User: The target is the DUF4920 domain-containing protein from Verrucomicrobiota. The binder is a nanobody, with residues numbered sequentially along the chain shown.
Target sequence: MRITLLLPLCLFLVTGCHHAPRNVLGKPPRGPQYSILSIKAGTTPPQVCLRGVMIEKCPVAGCWFRLRDSTGVIKVDTKAAGFVVVNVPVQQTLTVAGKVALDGDDVVIQASGIRY
Starting nanobody: QVQLVESGGGVVQPGRSLRLSCAASGSLSGLYVMGWYRQAPGKQRELVASINAREGTLNYADSVKGRFTISRDNSKNTMYLQMNSLKPEDTAVYYCYAVLPSPPSSRIRELDYYWGQGTQVTVSS

The two are predicted to dock like this:
Amino acid sequence: MRITLLLPLCLFLVTGCHHAPRNVLGKPPRGPQYSILSIKAGTTPPQVCLRGVMIEKCPVAGCWFRLRDSTGVIKVDTKAAGFVVVNVPVQQTLTVAGKVALDGDDVVIQASGIRY
Amino acid sequence: QVQLVESGGGVVQPGRSLRLSCAASGSLSGLYVMGWYRQAPGKQRELVASINAREGTLNYADSVKGRFTISRDNSKNTMYLQMNSLKPEDTAVYYCYAVLPSPPSSRIRELDYYWGQGTQVTVSS
């Protein structure tokens, strides 16, 4: 009785295939994450990633939303990136990439993309 | 439009002090943040200390808290970094920077970064 175990190496390589996330709008977020507190303090680089919960969005066109993390809330503007969040539900956790900007006295994010 | 010129770098022994200066020319009207970054060989540029001009708050990297002090002298349009108890790991090129909002052409204003040329600080025996 011969027991020959052939373990095909190609099968493990197939399981290592990577799929792009389906829930990405704009450019896929990449880079280190920062807290909303640190972004508002002005201690981060100009381009940032951050993660939080969408707690509010524009009811008309979805061209902005408010994101909450454990340190605060920040407005995220999506207009310049050419996407809207109409189909992203409130209470969704998401990652945002963008530039720190000013809207009057308010610190905001001009998003380049989100992942949810 | 804003130019920044650093001075005060040099070679010092561990435990010694240096004071870096950053002289600004041009208008700092609307200044958001001013501060110091450093870059050691083979490392990424990192924040050392900053002044948030809108809130009046100071921020320090954990590695320099209690040893470094950032300040401004608005009468001379100059920012300082007092570096005490220097360690070999403080060896880097130190960059002054300033962040101002872009000219108001839309409601949301991007932030413009202005950098100095850098000044070398070397801490060795």
Structures and outcomes alike are computed here, so experiments could show something different. The first swap is Y32V. Y32 sits in CDR1, where its side chain hydrogen-bonds to the backbone of the target's I39 and rests against the target's G42 and V107. In what direction, if any, would Y32V move binding?

Model: Downward, by prediction, so the parent sequence stays as it was. V32 keeps only marginal contact with the target's L102. Elsewhere, the binder's Y97 gains a hydrogen bond to the backbone of G42, while N52 loses its bond to the backbone of A41. A likely reason is that valine is smaller and has no hydroxyl, so it cannot replace tyrosine's hydrogen bond.

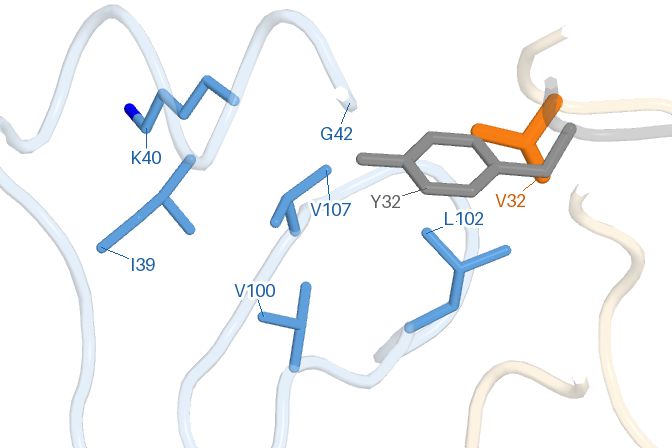
Close-up of Y32V, with the old side chain in gray, the new one in orange and target residues, including I39, G42, L102 and V107, in blue. In every panel, a dashed line is a polar contact in that particular model; a bond that most other predictions lack is treated as absent in the text.

User: Next is a triple mutant: V33Y in CDR1, with Y97W and L111P in CDR3. V33 lies against the target's G42, Y97 only grazes that same glycine, and L111 covers the target's V100 and L102. We are deciding which designs to keep, so should this one bind worse than the parent sequence?

Model: Yes, far worse, according to the prediction, and none of the three swaps is kept. The model finds no dependable placement for this mutant, so its new contacts can't be read. Proline restricts the backbone and offers less greasy surface than leucine, which may hurt at 111, but two bulky aromatic swaps came with it and the blame can't be divided.

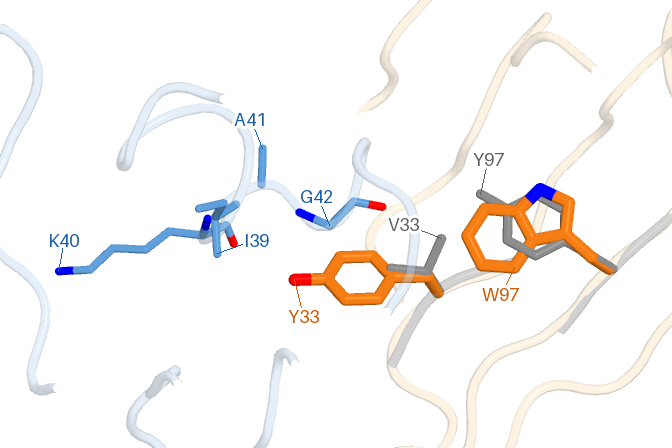
Close-up of V33Y and Y97W, laid onto the earlier design's pose, with the target's I39, K40, A41 and G42.

User: Now three CDR3 swaps together: E110H, L111I and Y113L. E110 forms a salt bridge with the target's K99. L111 covers V100 and L102. Y113 hydrogen-bonds through its side chain to the backbone of T44 and rests on P46. Is this bad news for binding?

Model: Yes, the prediction is very bad news, and the parent sequence is unchanged. H110 has only loose contact with V100, A101 and Q110 of the target. I111 still covers V100 and L102, reaches P46, and pairs backbone to backbone with V100. L113 keeps P46 but not the hydrogen bond to T44. The greasy contacts largely survive, so the lost salt bridge and hydrogen bond are the likelier costs, though the trio doesn't separate them.

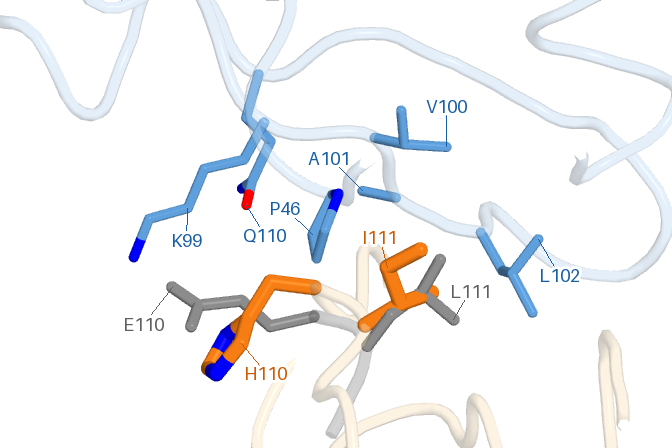
Close-up of L111I and E110H, with the target's P46, K99, V100, A101, L102 and Q110.

User: Another triple: R54K and N59E in CDR2, with P101V in CDR3. R54 forms a salt bridge with the target's D105, hydrogen-bonds to the backbone of G104 and lies along L102. N59 touches T43, and P101 touches L102. How does binding shift, if at all?

Model: It shifts sharply downward in the prediction, and the parent sequence stands. No trustworthy arrangement emerges, so there are no new contacts to describe. Lysine keeps the positive charge of R54 but has fewer groups for hydrogen bonding, which might matter beside D105 and G104. N59E and P101V could equally be responsible.

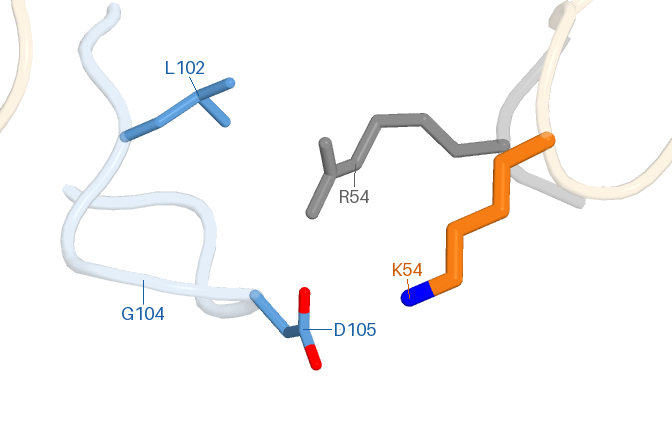
Close-up of R54K, laid onto the earlier design's pose, with the target's L102, G104 and D105.

User: A single swap now, D112F in CDR3. D112 has no steady contact with the target, and the change trades a charged side chain for a large aromatic one. What does it do to the strength of the complex?

Model: Nothing notable is predicted, and D112F is not carried forward. F112 also finds no steady target contact. Around it, the binder's E110 now lies against K99, while N52 loses its hydrogen bond to the backbone of A41. The simplest inference is that this side chain lies outside the interface, so its chemistry matters little to the target.

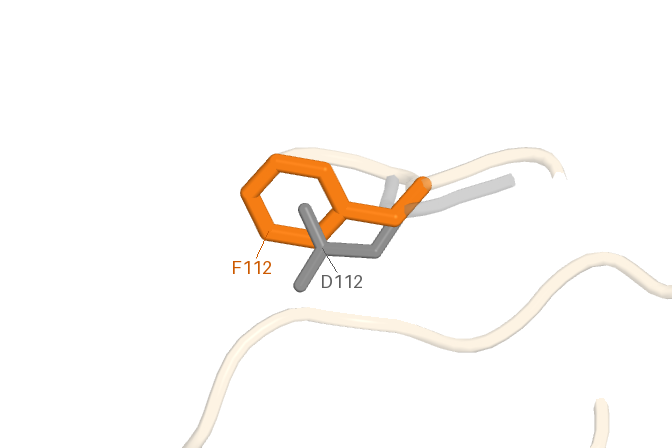
Close-up of D112F, with no target residue close enough to be drawn.

User: Next, V33T in CDR1 with R54G and E55L in CDR2. V33 rests on the target's G42. R54 has its salt bridge to D105, its hydrogen bond to the backbone of G104 and its contact with L102. E55 has only a marginal contact with K40. How should this mutant rank against the parent sequence?

Model: Far below it, by prediction, so all three swaps are dropped. The modelled placement is too uncertain to give contacts. Glycine has no side chain, so R54G removes everything that arginine offered D105. That is a plausible large cost, but the other two swaps can't be cleared.

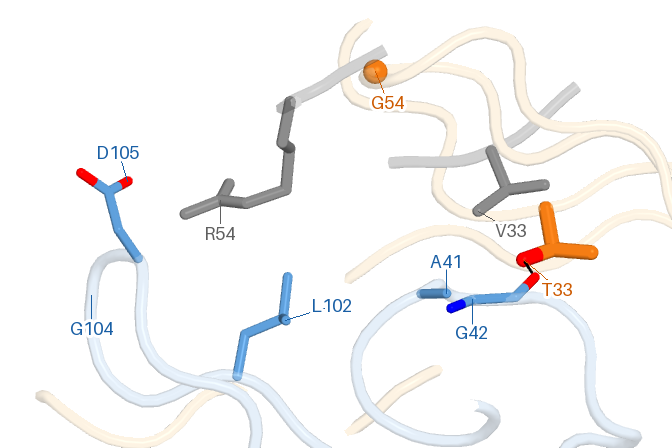
Close-up of V33T and R54G, with the target's A41, G42, L102, G104 and D105.

User: Y32L, V33L and R54N come together next. Y32 has its side-chain hydrogen bond to the backbone of I39 and its contacts with G42 and V107. V33 sits on G42, and R54 pairs with D105 and the backbone of G104 while touching L102. In what direction would this move binding?

Model: Strongly downward, the prediction says, leaving the parent sequence in place. Again the model can't settle how the mutant sits, so the new contacts are unknown. Asparagine is shorter than arginine and uncharged, so it can't form a salt bridge with D105. The two leucines may add to the loss, and their share is unresolved.

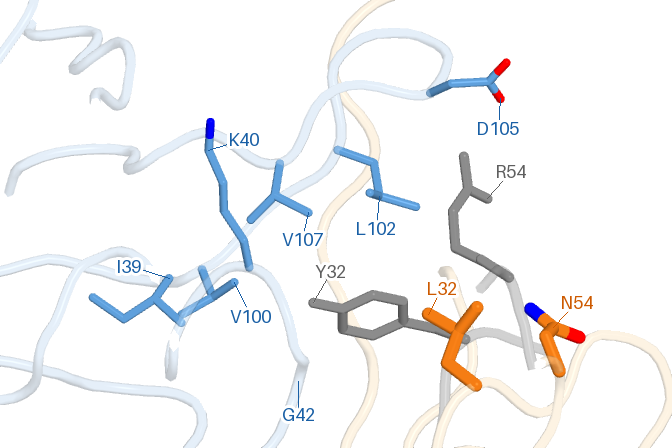
Close-up of Y32L and R54N, with the target's I39, K40, G42, V100, L102, D105 and V107.

User: Now N52P in CDR2, with L111I and Y113F in CDR3. N52 hydrogen-bonds through its side chain to the backbone of the target's A41. L111 covers V100 and L102, and Y113 reaches the backbone of T44 and rests on P46. Should this mutant bind worse than the parent sequence?

Model: Yes, much worse in the prediction, and nothing is carried forward. No reliable set of contacts comes out of the model. Proline can't supply asparagine's side-chain hydrogen bond, and phenylalanine lacks tyrosine's hydroxyl, so lost polar contacts are a reasonable suspicion. Which swap matters most is open.

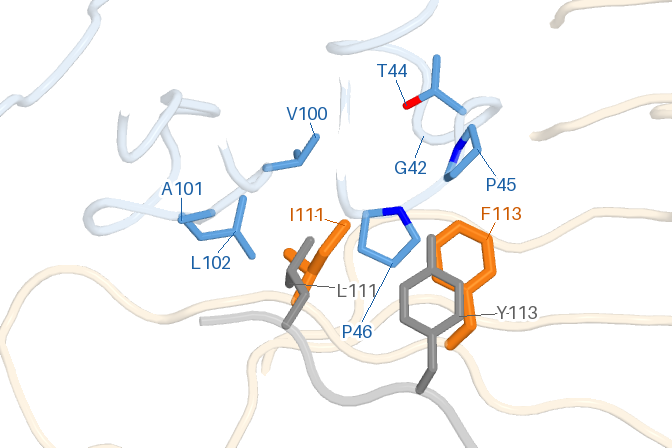
Close-up of L111I and Y113F, with the target's G42, T44, P45, P46, V100, A101 and L102.

User: R107Y is a single swap in CDR3. R107 forms a salt bridge with the target's D103 and lies against it, though the target's K75, also positive, is close by. Is this swap bad news for binding?

Model: Yes, it is predicted to be bad news, so R107 stays. Y107 turns to a different partner, hydrogen-bonding to the target's K79 and lying against it. Tyrosine carries no positive charge to pair with D103, and the new contact with K79 apparently doesn't make up for that.

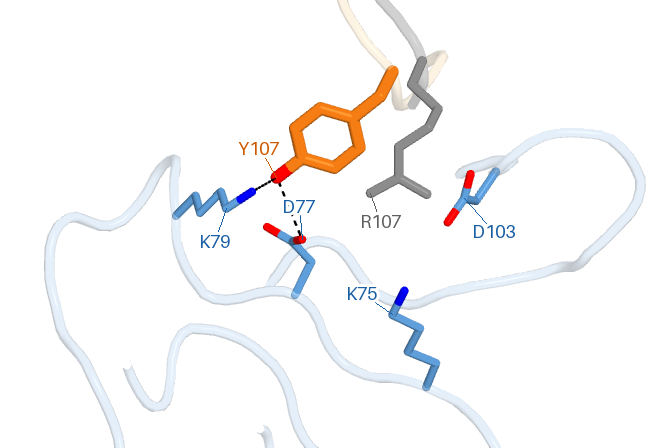
Close-up of R107Y, with the target's K75, D77, K79 and D103.

User: The same position again, this time R107M. The parent arginine still has its salt bridge with D103 and its positive neighbor K75. Methionine is long and flexible but uncharged. How does binding shift, if at all?

Model: It shifts downward, by prediction, and the parent sequence is kept. M107 makes only slight contact with L102, D103 and G104 of the target. Removing the charge also removes the repulsion from K75, yet the design still loses, which suggests that the attraction to D103 is worth more.

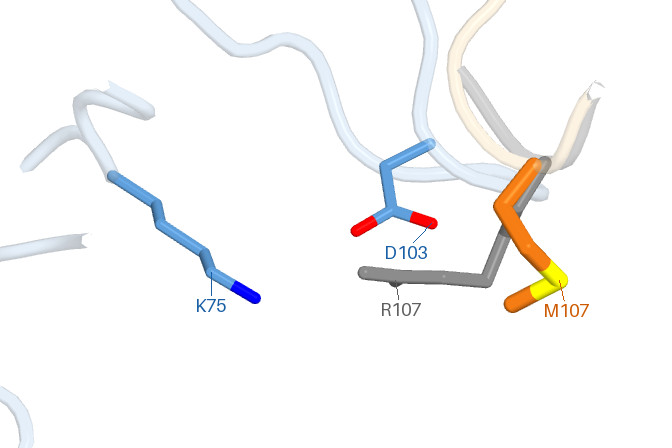
Close-up of R107M, with the target's K75 and D103.

User: Three CDR1 swaps follow: G30N, Y32R and M34L. G30 and M34 have no steady target contact. Y32 has its hydrogen bond to the backbone of I39 and its contacts with G42 and V107. What does this do to the strength of the complex?

Model: It weakens it, in the prediction, and the parent sequence remains. R32 lies along the target's L102 and loses all of tyrosine's listed contacts. N30 and L34 still touch nothing steadily, and N52 loses its bond to the backbone of A41. A charged arginine against greasy L102 looks like a poor exchange, though the three swaps weren't separated.

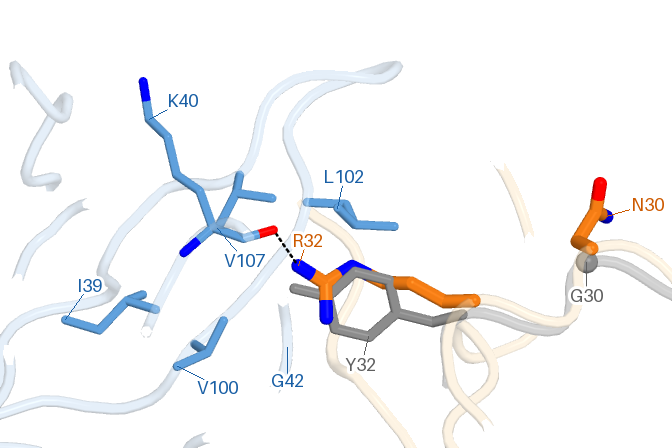
Close-up of Y32R and G30N, with the target's I39, K40, G42, V100, L102 and V107.

User: E55A is next, alone, in CDR2. E55 only grazes the target's K40. Alanine removes both its charge and most of its length. How should this mutant rank against the parent sequence?

Model: Above it, by prediction, so E55A is carried forward and the parent sequence now has A55. The new alanine has no steady contact with the target. The contacts therefore don't explain the gain; they show only that little was given up.

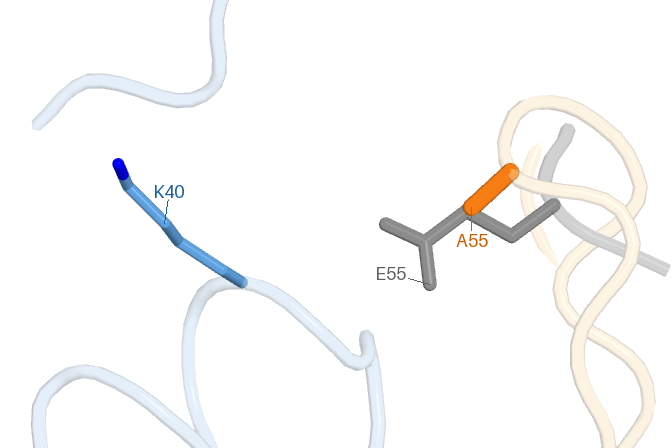
Close-up of E55A, with the target's K40.

User: From that new parent sequence, take V33I, A55E and N59I. V33 rests on the target's G42, A55 touches nothing steadily, and N59 touches T43. A55E restores the original glutamate. In what direction would this move binding?

Model: Far downward, the prediction says, so the parent sequence keeps V33, A55 and N59. I33 still rests on G42, and I59 reaches A41 as well as T43. E55 has no steady contact. The neighboring Y32 gains a hydrogen bond to the backbone of K40 but loses its contacts with G42 and L102, and N52 loses its bond to the backbone of A41. Bulkier isoleucine may disturb Y32, but the trio leaves that unproven.

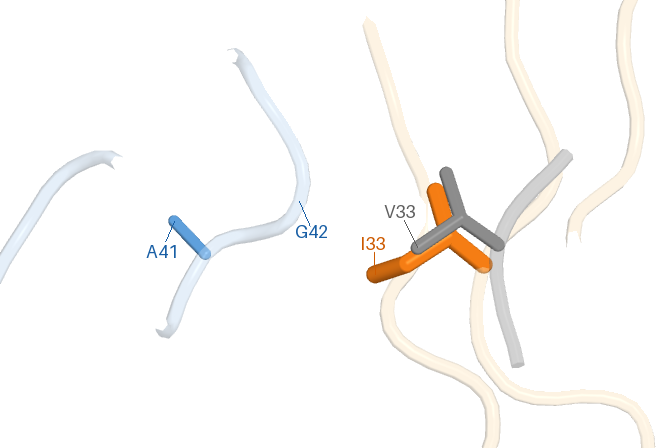
Close-up of V33I, with the target's A41 and G42.

User: Now R54N in CDR2 with L111W and Y113F in CDR3. R54 still pairs with D105 and the backbone of G104 and touches L102. L111 covers V100, A101 and L102, and Y113 rests on P46. We are deciding what to keep, so should this bind worse than the parent sequence?

Model: Yes, far worse by prediction, and the parent sequence is untouched. The mutant's position on the target is too unclear for contacts to be listed. Losing arginine's charge opposite D105 is one likely cost. Tryptophan is also much larger than leucine and may not fit, but the swaps can't be ranked.

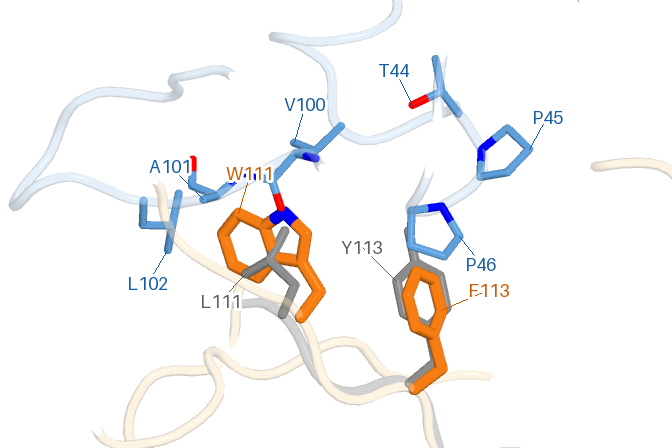
Close-up of Y113F and L111W, laid onto the earlier design's pose, with the target's T44, P45, P46, V100, A101 and L102.

User: Y32I, R107H and E110D come next. In this parent sequence Y32 rests on the target's G42, L102 and V107. R107 has its salt bridge with D103, and E110 has its salt bridge with K99. Is this bad news for binding?

Model: Yes, very bad news in the prediction, and none of it is kept. I32 holds on to L102 only, and H107 barely meets L102, D103 and G104. D110 still forms the salt bridge with K99. The binder's R54 also shifts, bonding to the backbone of D105 instead of G104 and leaving L102. Since the K99 pair survives, the weakened contacts at 32 and 107 are the likelier causes.

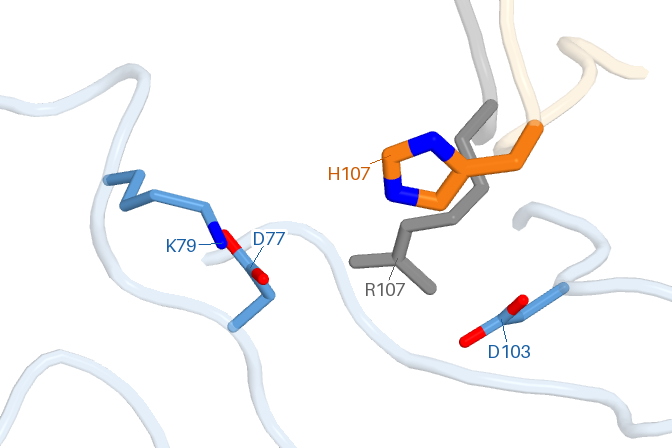
Close-up of R107H, with the target's D77, K79 and D103.

User: Next, Y32V, V33I and N59I together. Y32 rests on G42, L102 and V107 of the target, V33 on G42, and N59 on T43. A55 stays in place. How does binding shift, if at all?

Model: It shifts upward, by prediction, and all three swaps join A55 in the parent sequence. V32 rests on L102, I33 on A41 and G42, and I59 on L37 and A41. The binder's L47 also reaches A41, and Y97 hydrogen-bonds to its backbone. N52 loses its bond there, R54 moves from L102 to D105, and R107 lies less closely against D103. More greasy surface around A41 is a plausible reason. Y32V alone lost in the starting design, so its value seems to depend on its surroundings.

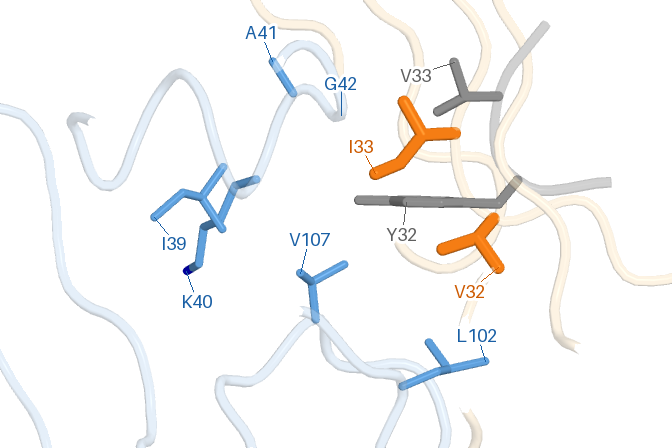
Close-up of Y32V and V33I, with the target's I39, K40, A41, G42, L102 and V107.

User: On that parent sequence, try three CDR3 swaps: V99L, R107H and Y113V. V99 only grazes the target's G42, R107 forms salt bridges with D77 and D103, and Y113 rests on G42 and P46. What does this do to the strength of the complex?

Model: It is predicted to weaken it greatly, so the parent sequence stands. The model gives no usable view of the new contacts. Histidine is a weaker positive partner for two aspartates than arginine, and valine offers less surface than tyrosine. Either could contribute, as could V99L.

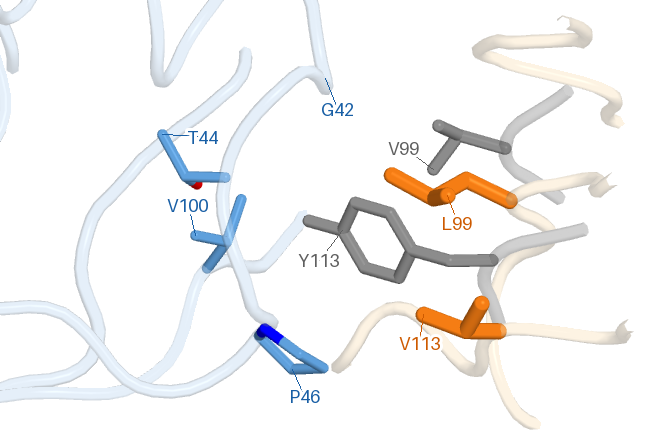
Close-up of Y113V and V99L, with the target's G42, T44, P46 and V100.

User: Now G30N in CDR1, A55E in CDR2 and P101A in CDR3. G30 and A55 have no steady target contact, while P101 rests on L102. How should this mutant rank against the parent sequence?

Model: Above it, in the prediction, and all three swaps are carried forward. N30 touches nothing steadily, and A101 keeps only a faint contact with L102. E55 sits near the target's D106, a like charge that should not help. The binder's R109 now lies against L102, which may offset the loss at 101, but the contacts don't really explain the gain.

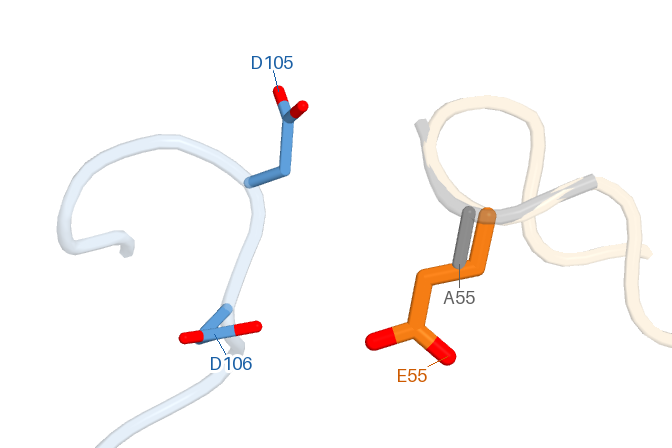
Close-up of A55E, with the target's D105 and D106.

User: Which design is best overall, and what does this target want from a binder?

Model: The last mutant is the best, predicted to bind far better than the starting design. It differs from the start by G30N, Y32V, V33I, N59I and P101A, with E55 back in place.
Final nanobody: QVQLVESGGGVVQPGRSLRLSCAASGSLSNLVIMGWYRQAPGKQRELVASINAREGTLIYADSVKGRFTISRDNSKNTMYLQMNSLKPEDTAVYYCYAVLASPPSSRIRELDYYWGQGTQVTVSS

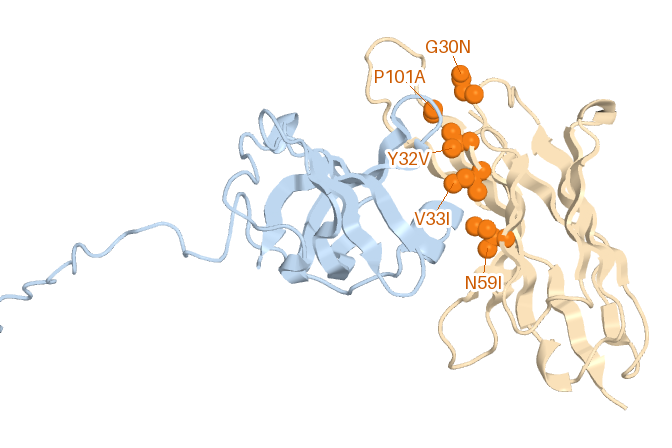
The whole final complex, with the target in pale blue, the binder in pale orange and the side chains that differ from the start as orange spheres.

The predictions favor a positive charge facing the target's acidic residues. R107, opposite D103, has the clearest support, since tyrosine and methionine each lose there alone. R54, opposite D105, looks similar, but its replacements were tried only in groups. E110 suits K99; aspartate kept that salt bridge, within a losing group.

Around L37, A41 and G42, greasy side chains at 33 and 59 are favored, with I33 and I59 working beside V32. The same isoleucines lost beside Y32 and E55, so they are best treated as a set. Keeping L111 over V100 and A101, and Y113 against G42 and P46, is the cautious choice, because every group that changed them lost.

Avoid giving up charge at 107, and be wary of doing so at 54. Position 112 looks tolerant, at least of phenylalanine. Position 55 remains unsettled: alanine won alone, yet glutamate returned in the best design.